User: What chemical problem does a binder face on the defective in cullin neddylation protein from asterids? These are the sequences.

Target, possibly a single domain: MRKGNNKKGYSNPTSSSYSSASGRAVNEWEYYDQLYNTYANKSCGMIDPEGIERLCSDLQVAHTDVRILMLAWKMQAEKQGYFTLEEWRRGLKRLRADTIAKLKKALPELQQEVRRSTNILDFYTYAFKYCLTGMKKS

Starting 68-residue minibinder: GMLPGETKEKRKIRIQWYIEQAFLNFLESMSREFKEQGFNDKEIEKFQKFAIKELKKMIKELDKKLAQ

The predicted pose of the binder on its target:
């Protein structure tokens, strides 16, 4: 058994792929990405209108509920009816919500945040711009 | 979900319609919240009137596409 090739000198594939220093970052995003993938369209790699409809259903919000726009605002989403992975990560990390249960729990706080005097005009401006993106591609 | 016989294109337009309706609903009810945050009545009316007018035009375009 003492073959002398003990694994304390265990060489890992430490080329940039594992960048052991970044293993934390991969774990940090793992659950956000898993949740994203349950809504994303495999063909385009984005959450699309179908995915948003399913998201609303899981969150138990009506499709015409302004809270879906508040989520888009938190993500700084650009294209009406679509969320990219980067947008999703940004928004949900800021909400500290990597599950549907946590996201539902975050909605009241998000509404309060939007209503603050420092945010309400920004939300209004954002939401108007977001809706305009649907006209450009008709 | 998807309506019977609905194409993917029509579903996309319907979801856009929902999003724009969500904003319209917000605009029609936002006076109290803007007032509580210190905006005066003239500012609030200006924001609502302009945005509601433009948004209703957007929704009307979607209605046309859905009727096709």
């Amino acid at each position: 058994m003492r073959k002398g090739n003990n694994k304390k000198g265990y060489s890992n594939p430490t080329s940039s792929s594992y960048s052991s220093a970044s293993g934390r970052a991969v774990n940090e995003w793992e659950y956000y990405d898993q949740l994203y993938n349950t809504y994303a369209n495999k063909s385009c790699g984005m959450i699309d209108p179908e995915g948003i409809e399913r998201l609303c259903s899981d969150l138990q919000v009506a499709h015409t509920d302004v809270r879906i726009l508040m989520l888009a605002w938190k993500m700084q989403a650009e294209k009406q009816g679509y969320f990219t992975l980067e947008e999703w990560r940004r928004g949900l990390k800021r909400l500290r919500a990597d599950t549907i249960a946590k996201l539902k729990k975050a909605l009241p706080e998000l509404q309060q945040e939007v209503r603050r005097s420092t945010n309400i005009l920004d939300f209004y401006t954002y939401a108007f711009k977001y809706c305009l993106t649907g006209m450009k591609k008709s | 979900g998807m309506l019977p016989g609905e194409t993917k294109e029509k579903r996309k337009i319907r979801i856009q319609w929902y999003i724009e309706q969500a904003f319209l609903n917000f605009l029609e009810s936002m006076s109290r919240e803007f007032k509580e945050q210190g905006f005066n009545d003239k500012e609030i009316e200006k924001f609502q009137k302009f945005a509601i007018k433009e948004l209703k035009k957007m929704i009307k375009e979607l209605d046309k596409k859905l009727a096709q």

Expert: The site mixes greasy and charged surfaces, so a binder must bury hydrophobic side chains while satisfying the polar groups around them. The starting design lays its first helix from the target's acidic E50 and E53, past Q80 and across L69, Y124 and F128, to basic R115. Its second helix also covers Y124 and F128. All structures and outcomes here are computed, with nothing measured in an assay. Each variant is compared with the parent, the best design so far.

User: If we make G1A, R11L and Q37N in the binder, do we lose predicted affinity?

Expert: Yes, it falls sharply, and no reliable pose emerges. In the parent, G1 grazes target E53, first-helix R11 forms salt bridges with target E50 and E53, and Q37 hydrogen-bonds to the target's S117 backbone. Leucine has no charge and asparagine has less reach, but their effects cannot be separated here.

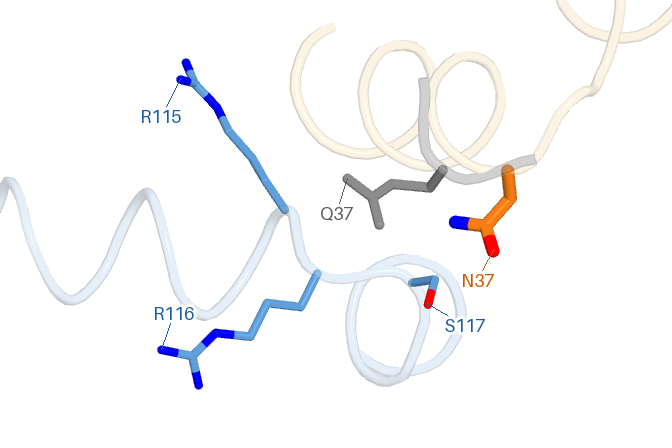
Q37N laid onto the parent's pose near target R115, R116 and S117, with the old side chain gray, the new one orange and target residues blue. Only one of the repeated predictions is pictured each time, with dashes for its possible hydrogen bonds; the text follows the consensus of the predictions, so the two can differ.

User: Characterise the predicted outcome of Q16S with E20H.

Expert: Improved binding, and this becomes the parent. Both sit in the first helix. S16 hydrogen-bonds to target Q80, which Q16 bonded through its backbone. H20 keeps the glutamate's bond to Q80, adds one to the target's C131 backbone and reaches M135. A ring offering both bonding and packing plausibly suits this border, though either mutation could be responsible.

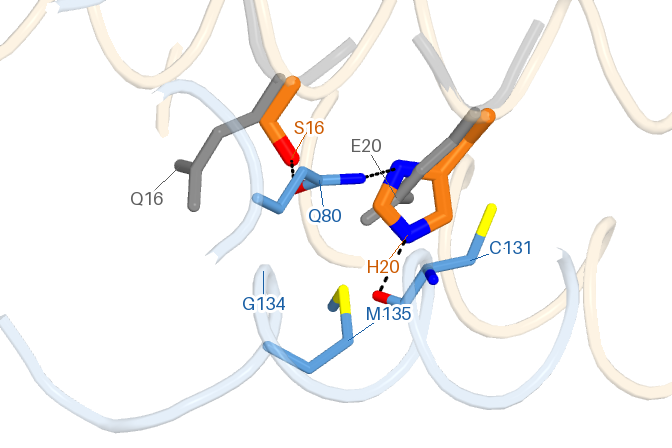
Q16S and E20H beside target Q80, C131, G134 and M135.

User: Say we engineer in R11L and Y18N. Predicted gain, loss or no real change?

Expert: A large loss, without a dependable pose. Leucine cannot make R11's salt bridge to target E53, and asparagine removes the first-helix ring resting on target H63 and T64. Either might matter.

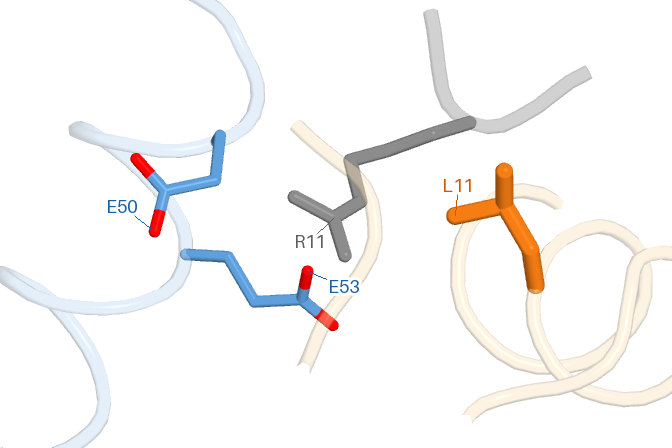
R11L laid onto the parent's pose by target E50 and E53.

User: Do E9Y, S16E and F50I push predicted affinity up or down?

Expert: Far down. Binder position 9 makes no lasting contact either way. E16 touches target Q80 without serine's hydrogen bond, and second-helix I50 loses phenylalanine's contact with target F128, which A51 now meets. Both losses are plausible causes.

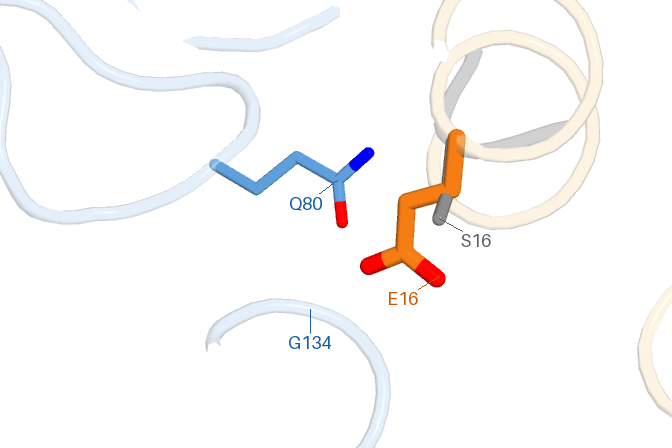
S16E near target Q80 and G134.

User: Do I15S, A22M, S29E and E43K cost us predicted affinity?

Expert: No, we gain it, and all four carry forward. In the first helix, A22 touches only target T64, whereas M22 extends to D65, V66 and I68. E29 pairs with target R115, where serine had no partner. S15 gives up isoleucine's packing against target P49 and E53, and second-helix K43 just brushes target L121. Added burial and charge pairing may outweigh what is lost.

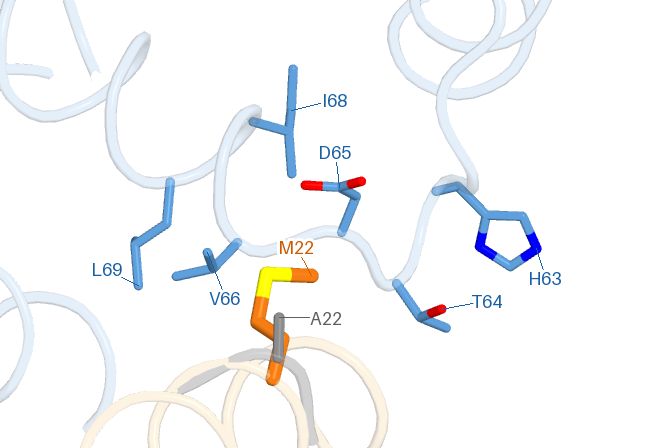
A22M among target H63, T64, D65, V66, I68 and L69.

User: How is binding expected to respond to R11Y, Y18D and D63E?

Expert: It is severely impaired, and the pose is uncertain. Tyrosine cannot replace R11's salt bridge to target E53, and aspartate removes Y18's ring from target H63 and T64. The parent's D63, in the second helix, has no lasting target contact.

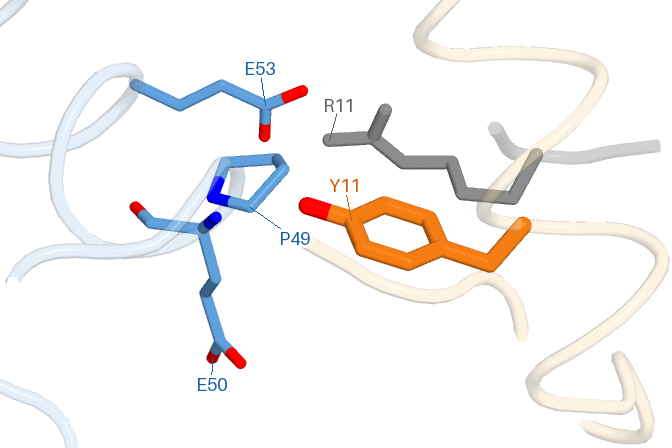
R11Y laid onto the parent's pose near target P49, E50 and E53.

User: Suppose we make only R11Y and Y18D. Gain, loss or no real change in the prediction?

Expert: Again a large loss with no trustworthy pose, so D63E is not needed for the collapse. This pair removes a positive charge and adds a negative one, which may sit badly near the target's acidic patch.

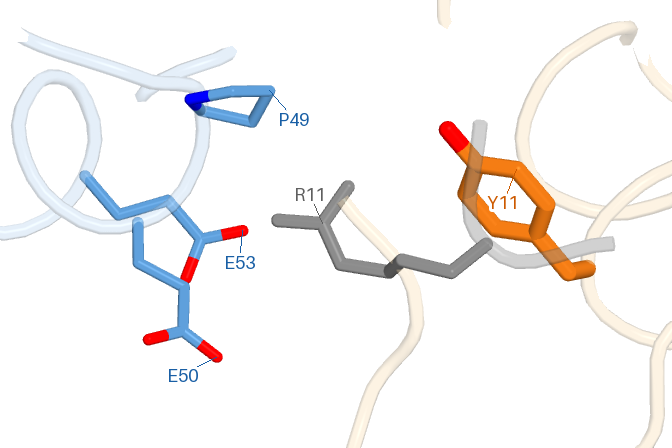
R11Y on the parent's pose, with target P49, E50 and E53.

User: Which way do M22L, F26V, I44V and A51F move predicted affinity?

Expert: Steeply down. First-helix F26 nestles among target V66, M70, V114, I120, F123 and Y124, while valine reaches only V66. L22 retains only target T64. In the second helix, V44 loosens against target I120, and F51 adds target Y124 to alanine's F128 contact. The vacated hydrophobic pocket is a likely cause, though F26V is not isolated.

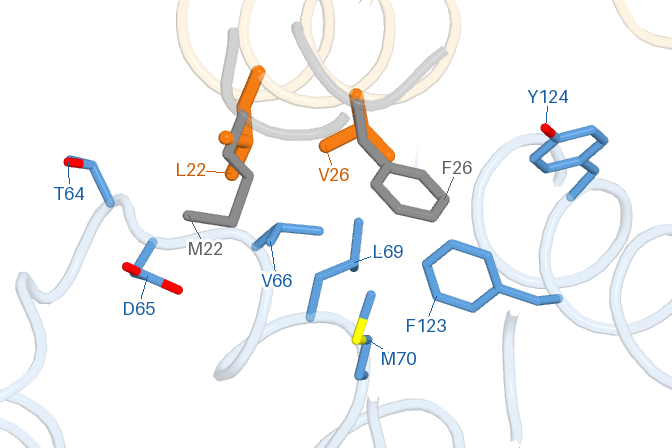
F26V and M22L with target T64, D65, V66, L69, M70, F123 and Y124.

User: If we make F23W, E33L and K43L, does predicted affinity fall?

Expert: Yes, greatly, and the pose shifts. First-helix F23 sits among target L69, Y124, A127, F128 and C131. Tryptophan leaves L69, Y124 and A127 and reaches L132 and M135, perhaps because it is too bulky. L33 touches target R115 without glutamate's salt bridge, and L43 loses a faint contact with target L121.

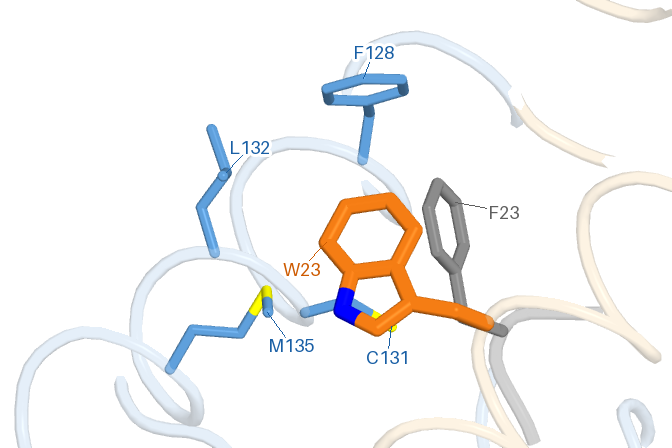
F23W by target F128, C131, L132 and M135, with the old binder laid onto the new pose.

User: Characterise the predicted effect of Y18D with K64R.

Expert: Essentially unchanged binding, so the parent stays. D18 still touches target T64 and hydrogen-bonds to H63 in place of ring packing. Binder position 64 has no steady contact before or after. This tolerance points to R11Y as the main cause of the earlier collapse.

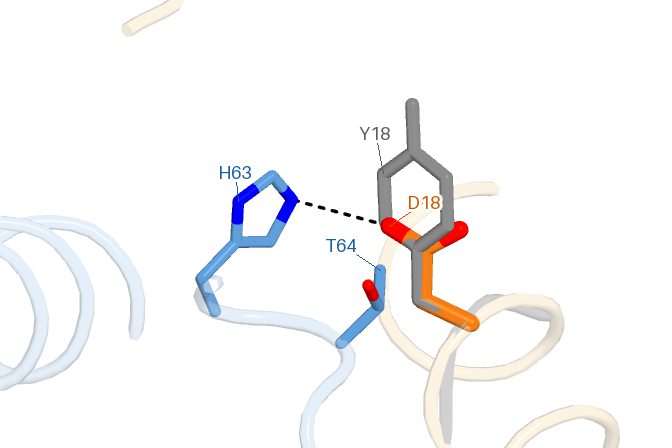
Y18D beside target H63 and T64.

User: Say we pair Y18D with K10Q. Predicted gain, loss or neither?

Expert: No real change. Binder position 10 stays off the target, and D18 touches only target T64 this time. Neither the ring nor the bond to H63 seems necessary.

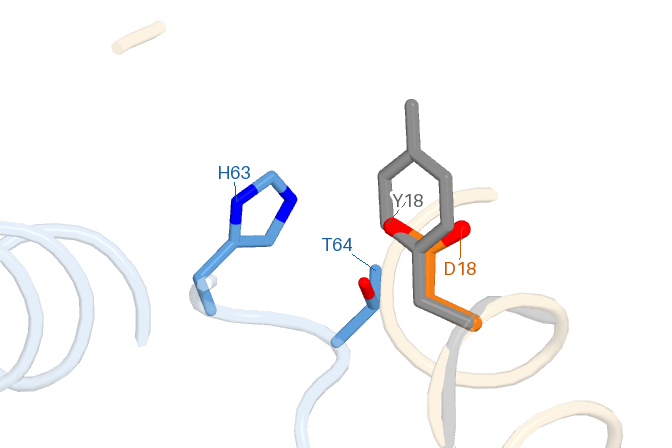
Y18D with target H63 and T64.

User: In your view, do G1D, R11L, E33L and L55F raise or lower predicted affinity?

Expert: They lower it drastically, leaving no credible pose. The leucines cannot form the salt bridges from R11 to target E53 and from E33 to target R115. D1 adds acid where glycine's backbone bonded to E53, and second-helix F55 enlarges a residue touching target C131. R11 is a recurring suspect.

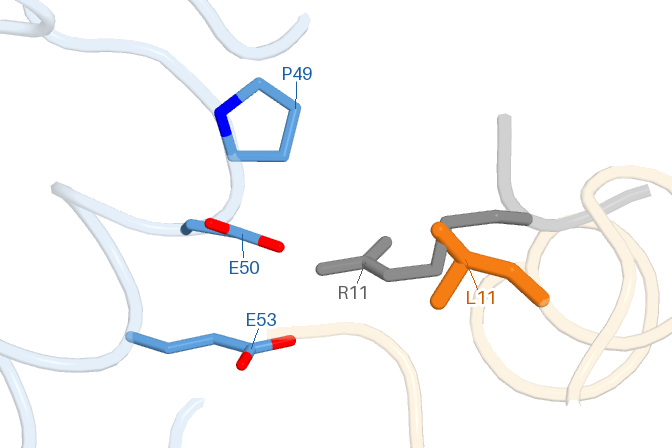
R11L laid onto the parent's pose beside target P49, E50 and E53.

User: Do we lose predicted affinity with G1M, Y18N and M22A?

Expert: No, it holds about level, and the parent stays. M1 loses the backbone bond to target E53, N18 keeps target H63 and T64, and A22 retreats to target T64 and V66, so methionine looks dispensable. Binder R14 takes over from R11 in bridging to E53, suggesting that positive charge here matters more than one particular pairing.

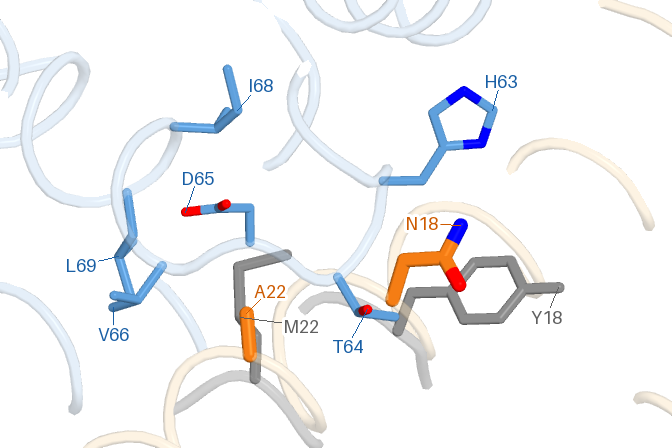
M22A and Y18N with target H63, T64, D65, V66, I68 and L69.

User: Describe the predicted binding with R11L, S16Q, H20I and F23L.

Expert: Heavily impaired, in a shifted pose. L11 leaves the target, and Q16 moves from target Q80 to G134 and M135. I20 loses histidine's bond to the target's C131 backbone. L23 keeps target F128 and C131 but loses L69, Y124 and A127. Charge, bonding and burial suffer together, so the blame cannot be assigned.

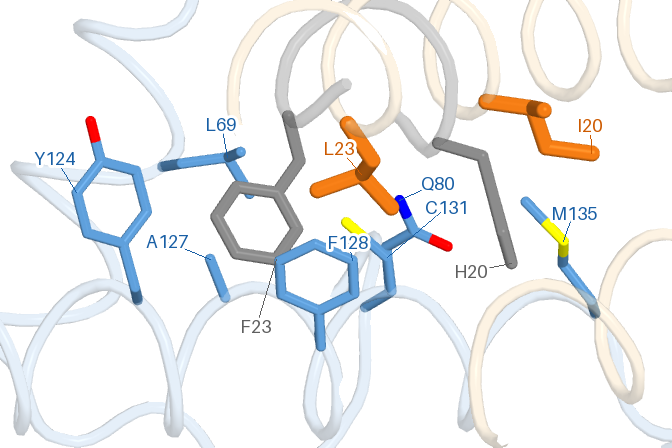
F23L and H20I near target L69, Q80, Y124, A127, F128, C131 and M135.

User: Suppose we introduce Y18D, I19T and F34H. Is a gain, a loss or no real change expected?

Expert: A gain, giving a new parent. First-helix T19 retains isoleucine's contacts with target Q80 and Y130 and adds a hydrogen bond to Q80, which S15 now bonds as S16 lets go. D18 touches target T64, and H34 grazes target Y124 as phenylalanine did. Threonine's hydroxyl is a plausible contributor, though it is not tested alone.

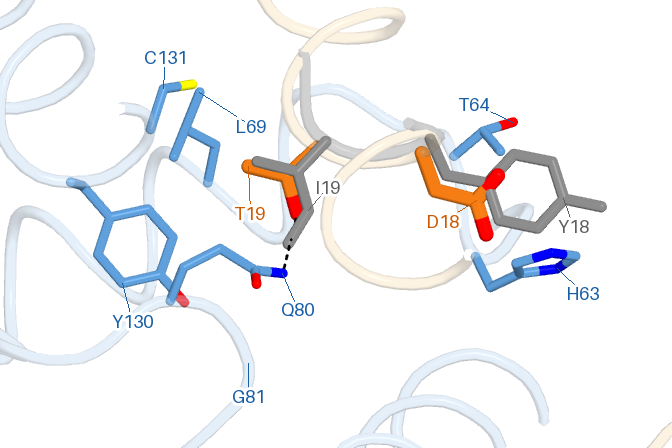
I19T and Y18D with target H63, T64, L69, Q80, G81, Y130 and C131.

User: Do R14F and S16P send predicted affinity up or down?

Expert: Down. R14 has no steady contact in this parent, whereas F14 settles against target I52, I68, G81 and Y130. However, P16 loses serine's bond to the target's G134 backbone, and G1 releases target E50 and E53. Proline may distort the first helix, and the lost positive charge could also hurt.

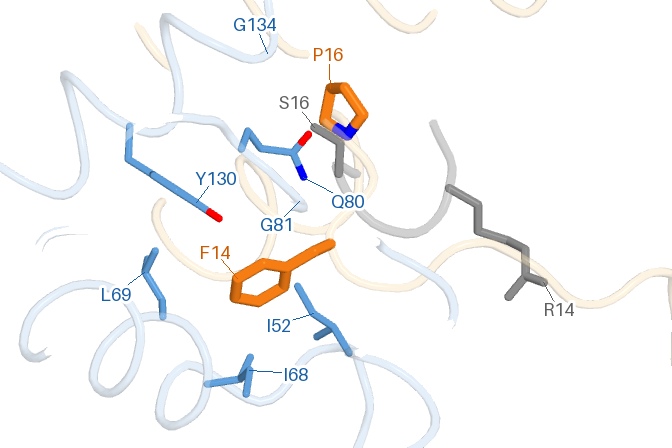
R14F and S16P by target I52, I68, L69, Q80, G81, Y130 and G134, with the old binder laid onto the new pose.

User: If we make M22N, L27W, I44Q and E54D, do we give up predicted affinity?

Expert: Yes, it falls, and the pose moves. N22 swaps methionine's broad packing for hydrogen bonds to target T64. First-helix W27 adds target I120 to leucine's Y124 contact, Q44 stays on I120, and second-helix D54 keeps target F128 while bonding to Y124. The new contacts may not repay the displacement, which breaks G1's bonds to target E50 and E53.

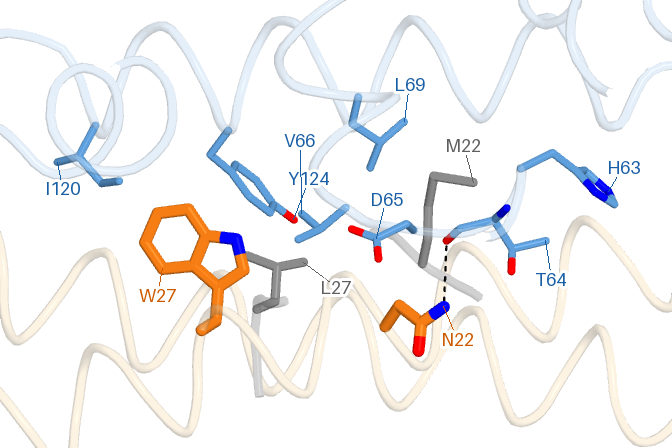
M22N and L27W with target H63, T64, D65, V66, L69, I120 and Y124.

User: Characterise the predicted outcome of K12E with Q48E.

Expert: About the same binding, so neither is kept. First-helix E12 hydrogen-bonds to target Y82, which lysine only skims, and second-helix E48 preserves glutamine's bond to target Y124. The contacts do not explain why the added bond brings no benefit.

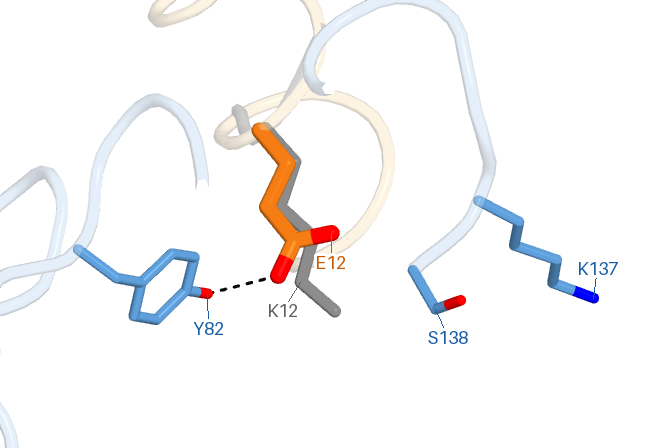
K12E near target Y82, K137 and S138.

User: Which design is best overall?

Expert: The one carrying I15S, Q16S, Y18D, I19T, E20H, A22M, S29E, F34H and E43K. It has a confidently modelled interface and is predicted to bind far better than the start.

Final sequence: GMLPGETKEKRKIRSSWDTHQMFLNFLEEMSREHKEQGFNDKKIEKFQKFAIKELKKMIKELDKKLAQ

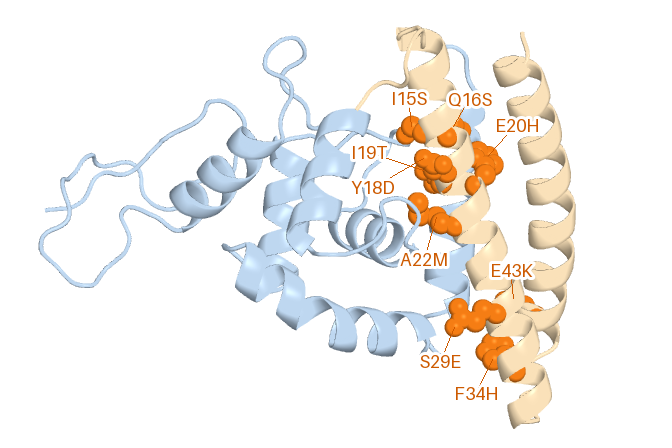
The final complex, with the target pale blue, the binder pale orange and side chains that differ from the start as orange spheres.

User: What does this target want from a binder?

Expert: The predictions favor a hydrophobic centre with matched charges at either end. Binder F23 and F26 fill the surface around target L69, F123 and Y124, while F47, F50 and M58 cover target F128. Binder R11 faces target E50 and E53, and E29 and E33 pair with target R115.

Between these, the predictions favor small hydroxyl side chains at binder positions 15, 16 and 19, near target Q80 and G134, and histidine at 20 beside target C131. Position 18 tolerates tyrosine, asparagine or aspartate, and 22 accepts methionine or alanine.

Above all, they argue against replacing R11, since every variant without it fares far worse. Resizing F23 or F26, putting leucine at 33 and putting proline at 16 also look unfavorable, although each is seen only alongside other mutations.